# Antibody replacements against a ribonuclease P protein

A glutamate on a helix near the target's C-terminus is surrounded by side chains from both antibody chains. The target is the ribonuclease P protein component from Cytophagales, and the binder is an antibody Fv. All structures and binding effects here are model predictions, so experiments might show something different.

Target: MKFGFPVTERLKSKKIIQSLFPKGKDAFVYPIKVKYILHPTPSNTPPQVLFTVPKRTFKRAVDRNAIKRLLKEAYRLNKHLLHDEAGSYKIAYIAFVYIAKEKLPFDTIERKTISVFERLKG

Starting design: VH: QVQLVQSGAEVKKPGASVKVSCKASVYIFTYYAIHWVRQAPGQGLEWMGRIYPFNGGTKYAPRLQDRVTMTRDTSTSTVYMELSSLRSEDTAVYYCARSYVKLPVFRYWGQGTTVTVSS VL: DVVMTQSPLSLPVTLGQPASISCKSSQSLVNKKGYTYLNWFQQRPGQSPRRLIYEVDLQFSGVPDRFSGSGSGTDFTLKISRVEAEDVGVYYCMQILDGIDTFGQGTRLEIK

Predicted complex (target, then binder):
Amino acid sequence: MKFGFPVTERLKSKKIIQSLFPKGKDAFVYPIKVKYILHPTPSNTPPQVLFTVPKRTFKRAVDRNAIKRLLKEAYRLNKHLLHDEAGSYKIAYIAFVYIAKEKLPFDTIERKTISVFERLKG
Amino acid sequence: QVQLVQSGAEVKKPGASVKVSCKASVYIFTYYAIHWVRQAPGQGLEWMGRIYPFNGGTKYAPRLQDRVTMTRDTSTSTVYMELSSLRSEDTAVYYCARSYVKLPVFRYWGQGTTVTVSS
Amino acid sequence: DVVMTQSPLSLPVTLGQPASISCKSSQSLVNKKGYTYLNWFQQRPGQSPRRLIYEVDLQFSGVPDRFSGSGSGTDFTLKISRVEAEDVGVYYCMQILDGIDTFGQGTRLEIK
């Protein structure tokens, strides 16, 4: 099975990020909020993704980076769930926002990532 | 759209066996679990068991474990449920349903297969 | 084995009025990791079961907002805030504990 997460799938465009948060659609399953923009029609282009941990909640960079690593790993292992059944993607851009005030274990973050993906279907 | 397409209706005599198929049209078949659930006429739902297609691992309802076998063919994205030593009370509609392996979320259900056991 | 008991088994409701369905388990559904896997399904006449709620209170996408789940431990509730004609059918709770799934008996919702 292939679980890659190449740099080309990392959302870095400031223009896109600036439109994503005010204009993107939302979904929420605690502790994860997502903001996302769909492709106009399903595409073979995989989503571009970013992960956000608020400085307000976690003042130490080491703590934010640890949480980001957990979010990235949960995504990497489960991003196949964002394919439709023909292998196309509906989502073009997606941001993950961690909103818990404490570091949660990986098992919890992974389950909630899957639950958020379930919310995005349909 | 995900489709779980089951084999057609079956009529069996007591003591026989029946094998119902469930074909999933999925990009990556092995990331999911397939469950089997039956419903006798006018009755509620009864869970029979599940199979993980990626390794063939099974778990069966204790009341059925001596008579039920679930298998898969990953090359055709198909799961099979076989019920042996059929009785009249096994007359039911048999459904397959798909869940995530790591999260028991039953998003998709097959159309059902009617199995009639009559003497 | 975990036994799931639904009440009522038959629920006639006036259109536009709320409905509430109880589901009780013979033991706590909180697993070793602290999670509760309690699902709700709807089965309309002549159809396969349809998902409504997972993990006690999480709605599937496409499920109307009038459906909500709640509860903990052994006691769970499905609520419909305003019953519509399309809500006629049988509602099932289902638990997953230690890899064994069990359904409740079902609650038949009818318009009176």

Numbering is sequential along each chain. Binder residues carry VH or VL, and unlabelled residues, such as that glutamate, E118, belong to the target. Each mutant is made from, and compared with, the best design so far.

## VH V105K

What does lysine do at VH V105 in CDR-H3?

Prediction: Predicted affinity falls sharply. Valine rests against E118, whereas the mutant has no reliable pose. Lysine could in principle pair with glutamate, but may be too long here.

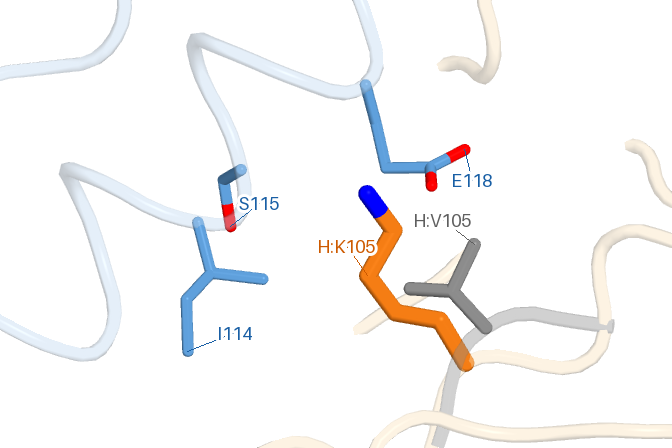
VH V105K near I114, S115 and E118, with the old side chain gray, the new orange and target residues blue. The close-ups each come from a single predicted structure, whose polar contacts are dashed; the text follows the consensus of the predictions, so the two can differ.

## VH Y31F

What if VH Y31 in CDR-H1 loses its hydroxyl?

Prediction: Expected affinity is about the same. Tyrosine touches M1, F3 and H80. Phenylalanine retains M1 and H80, so the hydroxyl seems dispensable.

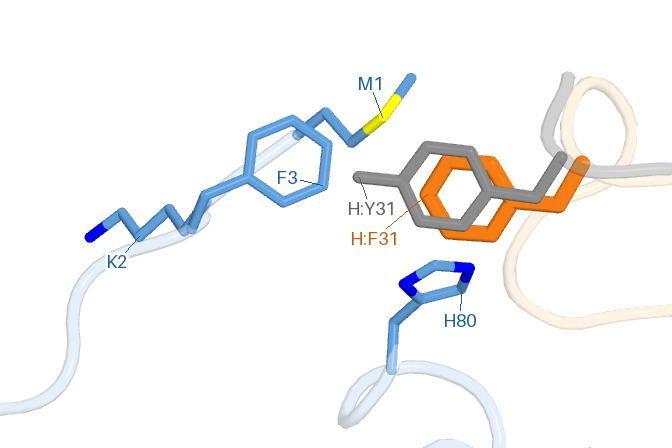
VH Y31F beside M1, K2, F3 and H80.

## VH Y31F and VH Y100K

What if that replacement accompanies lysine at VH Y100 in CDR-H3?

Prediction: The pair is predicted to diminish binding greatly. VH Y100 lies against L81, I114 and E118 and hydrogen-bonds to E118; the mutant cannot be placed confidently. Since VH Y31F alone changes little, lysine is the likely cause.

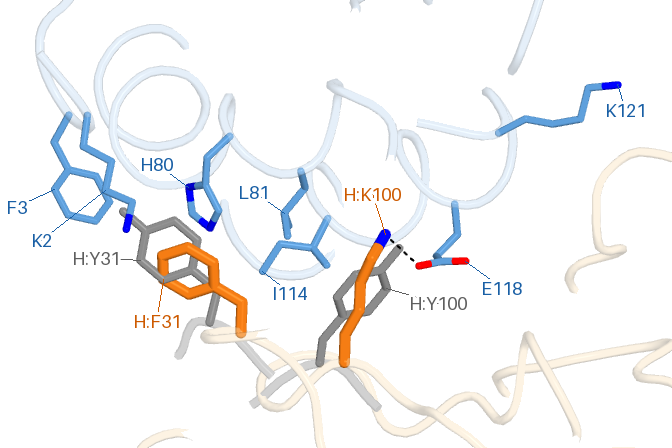
VH Y31F and VH Y100K with H80, L81, I114 and E118.

## VH Y32F

How does phenylalanine fare at VH Y32 in CDR-H1?

Prediction: Predicted affinity holds steady. Tyrosine's packing with L81 gives way to no lasting contact, apparently at little cost.

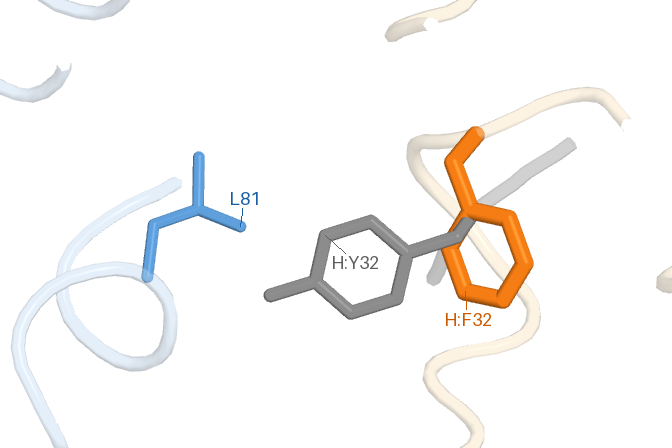
VH Y32F next to L81.

## VH R107Y

What happens with tyrosine at VH R107 in CDR-H3?

Prediction: Predicted affinity rises, making this the best design so far. Arginine forms a salt bridge with E118, bonds to its backbone and touches K121, while tyrosine makes no stable contact. VH V105 also leaves E118. However, VL R51 now pairs with E118, VH Y32 bonds to K121 and VL S61 meets R119, which may compensate.

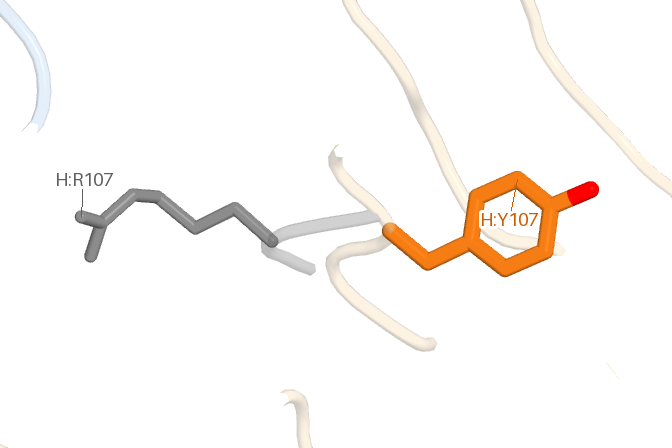
VH R107Y, with the old binder overlaid on the new pose.

## VH I28T and VH Y107R

What if arginine returns while VH I28 in CDR-H1 becomes threonine?

Prediction: This is expected to enhance affinity, and it is carried forward. Isoleucine only grazes E85 in the target's loop, whereas threonine packs there and hydrogen-bonds. Arginine regains its E118 bonds as VL R51 loses its bridge. The mutant differs from the start only by VH I28T, which supports a benefit from threonine.

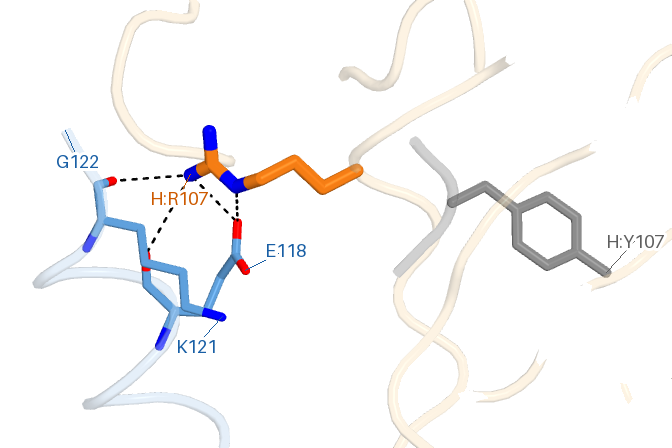
VH Y107R near E118, K121 and G122, with the old binder overlaid on the new pose.

## VL Y54E

What does glutamate do at framework residue VL Y54?

Prediction: It is predicted to boost binding greatly, giving a new best design so far. Glutamate keeps tyrosine's hydrogen bond to S115 and trades packing against E118 for a salt bridge with R119. VL R51 also pairs with E118, and VH R107 reaches the G122 backbone. Better charge matching probably explains the gain.

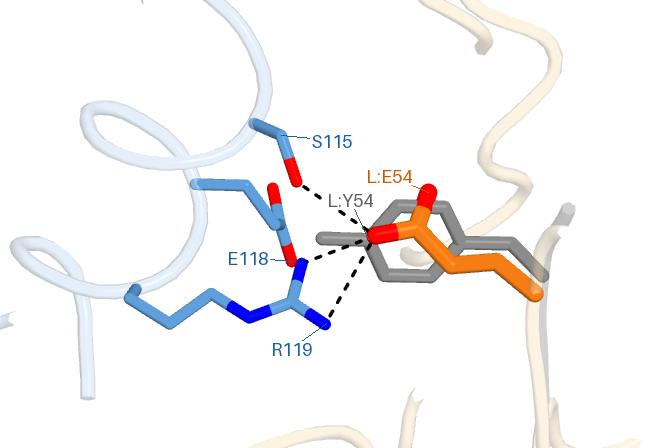
VL Y54E with S115, E118 and R119.

## VH R107V

How does valine compare with VH R107?

Prediction: Predicted affinity falls. Valine touches E118 but cannot supply arginine's salt bridge or its hydrogen bonds to the E118 and G122 backbones.

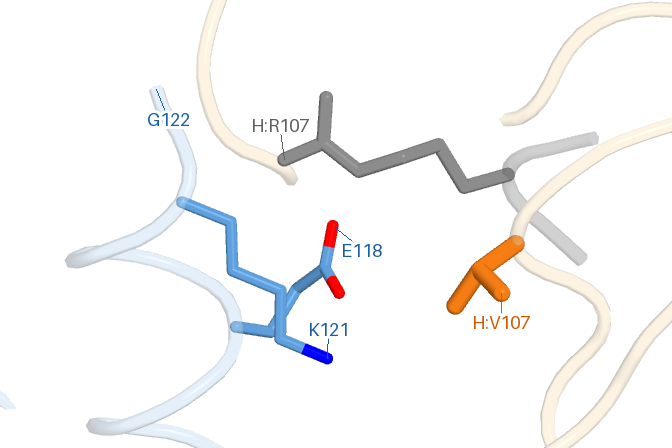
VH R107V beside E118, K121 and G122.

## VL Q59H

What if VL Q59 in CDR-L2 becomes histidine?

Prediction: Modelled binding is essentially unchanged, and glutamine stays. Its backbone hydrogen bond to R119 fades to a glancing contact, and VL E54 loses its R119 bridge. The contacts do not explain why this costs so little.

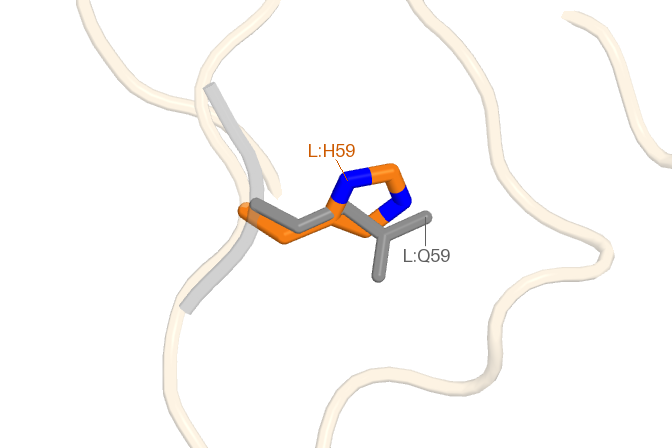
A close-up of VL Q59H.

## VH Y100E

What follows from glutamate at VH Y100?

Prediction: It is expected to reduce affinity severely. L81 contact survives, but packing with I114 and E118 disappears, as do hydrogen bonds to E118 and K121. A negative charge probably fits poorly between hydrophobic residues and another glutamate.

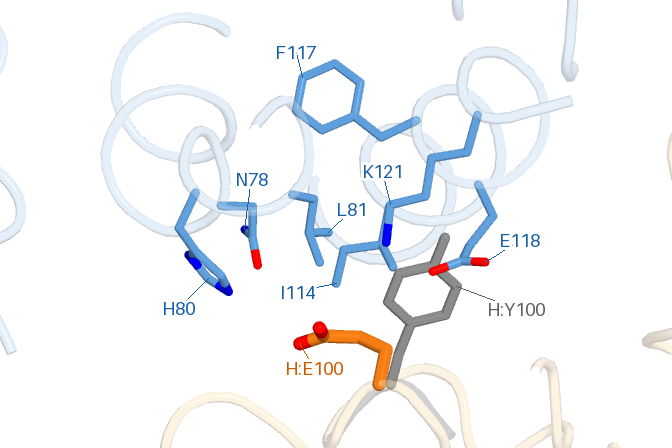
VH Y100E among L81, I114, E118 and K121.

## VL Y37F

What if VL Y37 in CDR-L1 loses its hydroxyl?

Prediction: Expected affinity barely moves, and tyrosine stays. Either ring lies against R111, suggesting that the hydroxyl adds little.

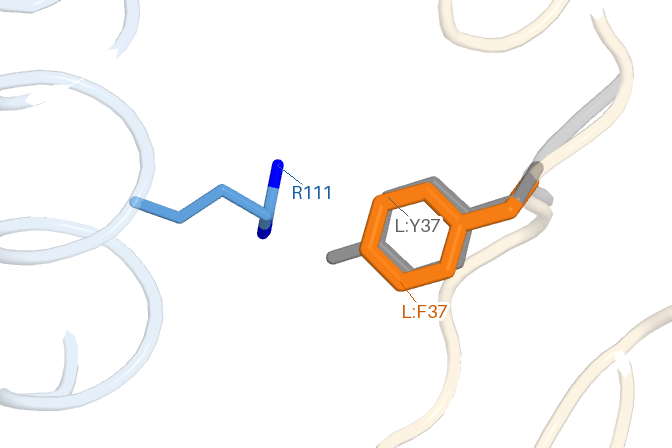
VL Y37F next to R111.

## VH Y32N

How does asparagine fare at VH Y32?

Prediction: Predicted affinity falls steeply. L81 packing and the K121 hydrogen bond vanish, and VH T28 loses its bond to E85. Given phenylalanine's earlier tolerance, a ring may help support CDR-H1.

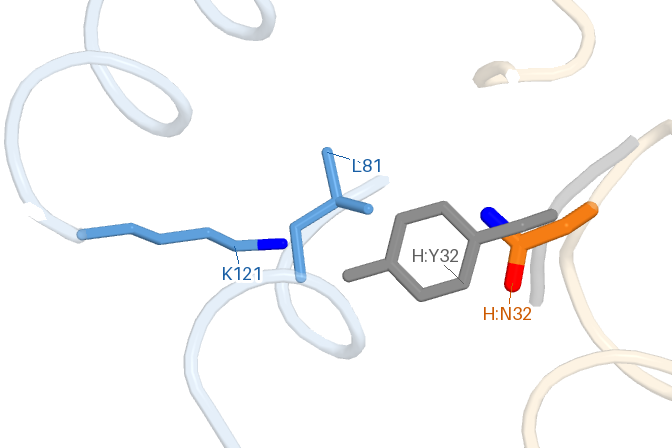
VH Y32N with L81 and K121.

## VH Y31L and VL L58G

What about leucine at VH Y31 with glycine at VL L58 in CDR-L2?

Prediction: Together they are predicted to diminish binding greatly. Beforehand, VH Y31 contacts H80 and H83, and VL L58 brushes K112 and R119; afterwards, no dependable pose emerges. Lost aromatic packing or a looser loop could be responsible, but neither replacement is isolated.

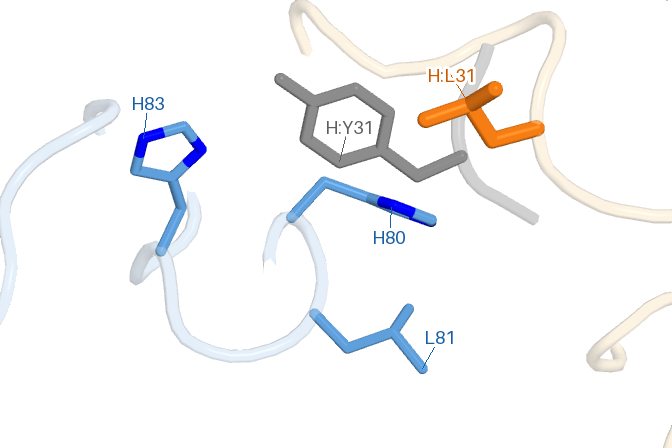
VH Y31L near H80, L81 and H83.

## VH R107N

What does asparagine do at VH R107?

Prediction: It is expected to reduce affinity. Asparagine hydrogen-bonds to E118 but lacks arginine's salt bridge and its reach to G122. VH Y32 and VH Y100 also lose their bonds to K121.

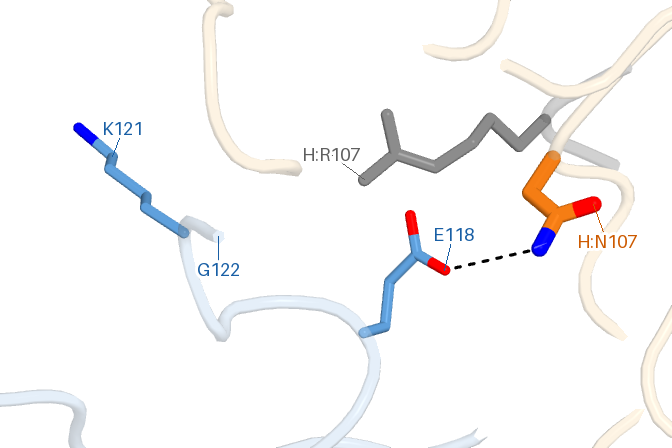
VH R107N beside E118, K121 and G122.

## VH Y100N and VL Y37N

What if both these tyrosines become asparagine?

Prediction: Predicted affinity falls. VH N100 retains only I114, giving up L81, E118 and K121, while VL N37 exchanges packing for a hydrogen bond with R111. The VH losses look more serious, though the effects cannot be separated.

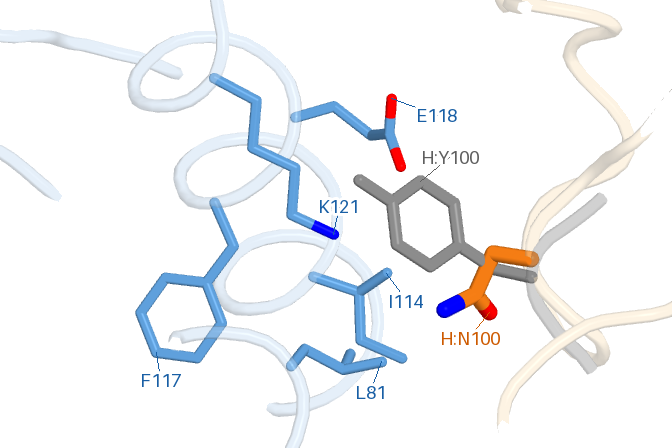
VH Y100N among L81, I114, E118 and K121.

## VH R107Y and VL Y37Q

How does tyrosine at VH R107 fare alongside glutamine at VL Y37?

Prediction: The combination is expected to reduce affinity drastically. It removes the arginine holding E118 and G122 and the ring against R111, leaving the pose uncertain. VH R107Y is favorable in the starting design, so the cause may be glutamine, the changed background or both.

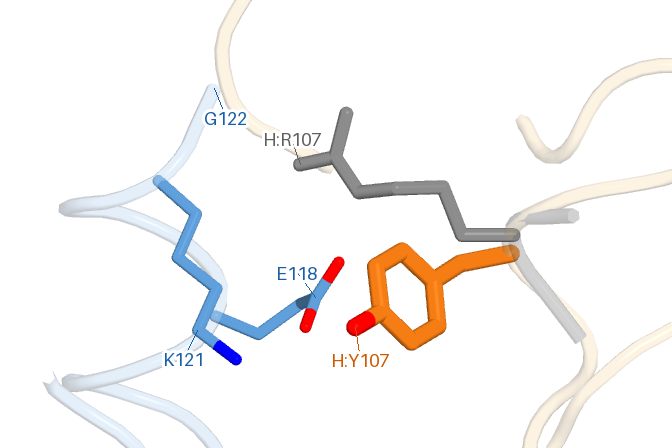
VH R107Y near E118, K121 and G122.

## VH R107S

What happens with serine at VH R107?

Prediction: It is predicted to diminish binding. Serine scarcely reaches E118 and seems too short to replace arginine's bonds there and at G122. VH Y100 also loses its K121 bond.

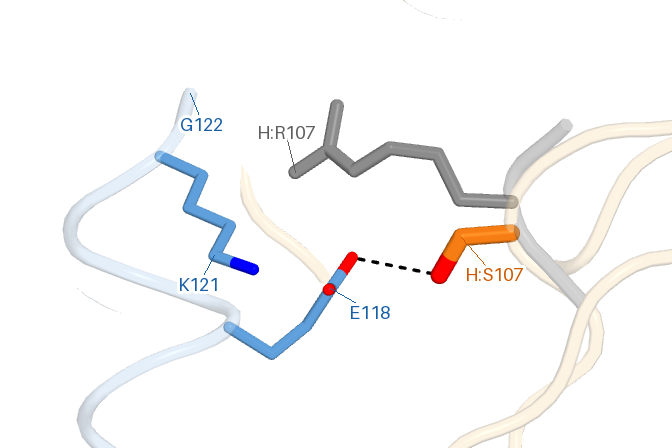
VH R107S with E118, K121 and G122.

## The best design overall

The best design carries VH I28T and VL Y54E. Its predicted binding is far better than the start's, and its interface is modelled confidently.

Final design: VH: QVQLVQSGAEVKKPGASVKVSCKASVYTFTYYAIHWVRQAPGQGLEWMGRIYPFNGGTKYAPRLQDRVTMTRDTSTSTVYMELSSLRSEDTAVYYCARSYVKLPVFRYWGQGTTVTVSS VL: DVVMTQSPLSLPVTLGQPASISCKSSQSLVNKKGYTYLNWFQQRPGQSPRRLIEEVDLQFSGVPDRFSGSGSGTDFTLKISRVEAEDVGVYYCMQILDGIDTFGQGTRLEIK

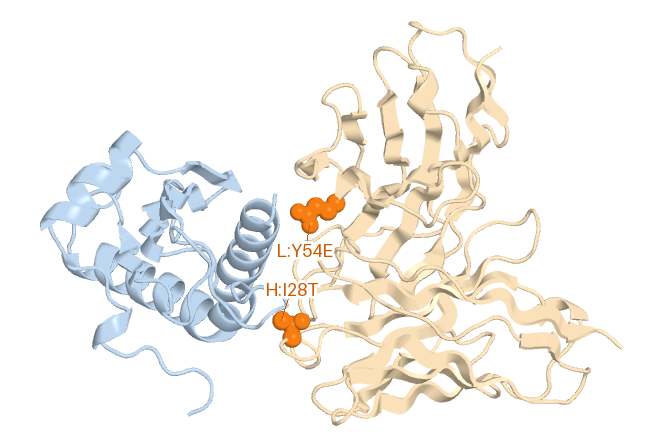
The final complex, with the target pale blue, the binder pale orange and changed side chains as orange spheres.

## What does this target want from a binder?

Along the target's helix, the predictions favor complementary charges. Acidic VL E54 faces R119, and VL E55 faces R111 and K112. Basic VH R107 and VL R51 meet E118, while VH K102 and VL K33 pair with E110 and D107. Of these positions, only VL 54 and VH 107 are varied here.

They also favor tyrosine at VH 100, spanning L81, I114 and E118, compact valine at VH 105, and a small hydrogen-bond donor at VH 28 for E85. At VH 31, VH 32 and VL 37, either tyrosine or phenylalanine serves.

The predictions argue against charge at VH 100, lysine at VH 105 and asparagine at VH 32. They also disfavor short side chains at VH 107, where tyrosine helps in the starting design but arginine is the best residue tried in the final one.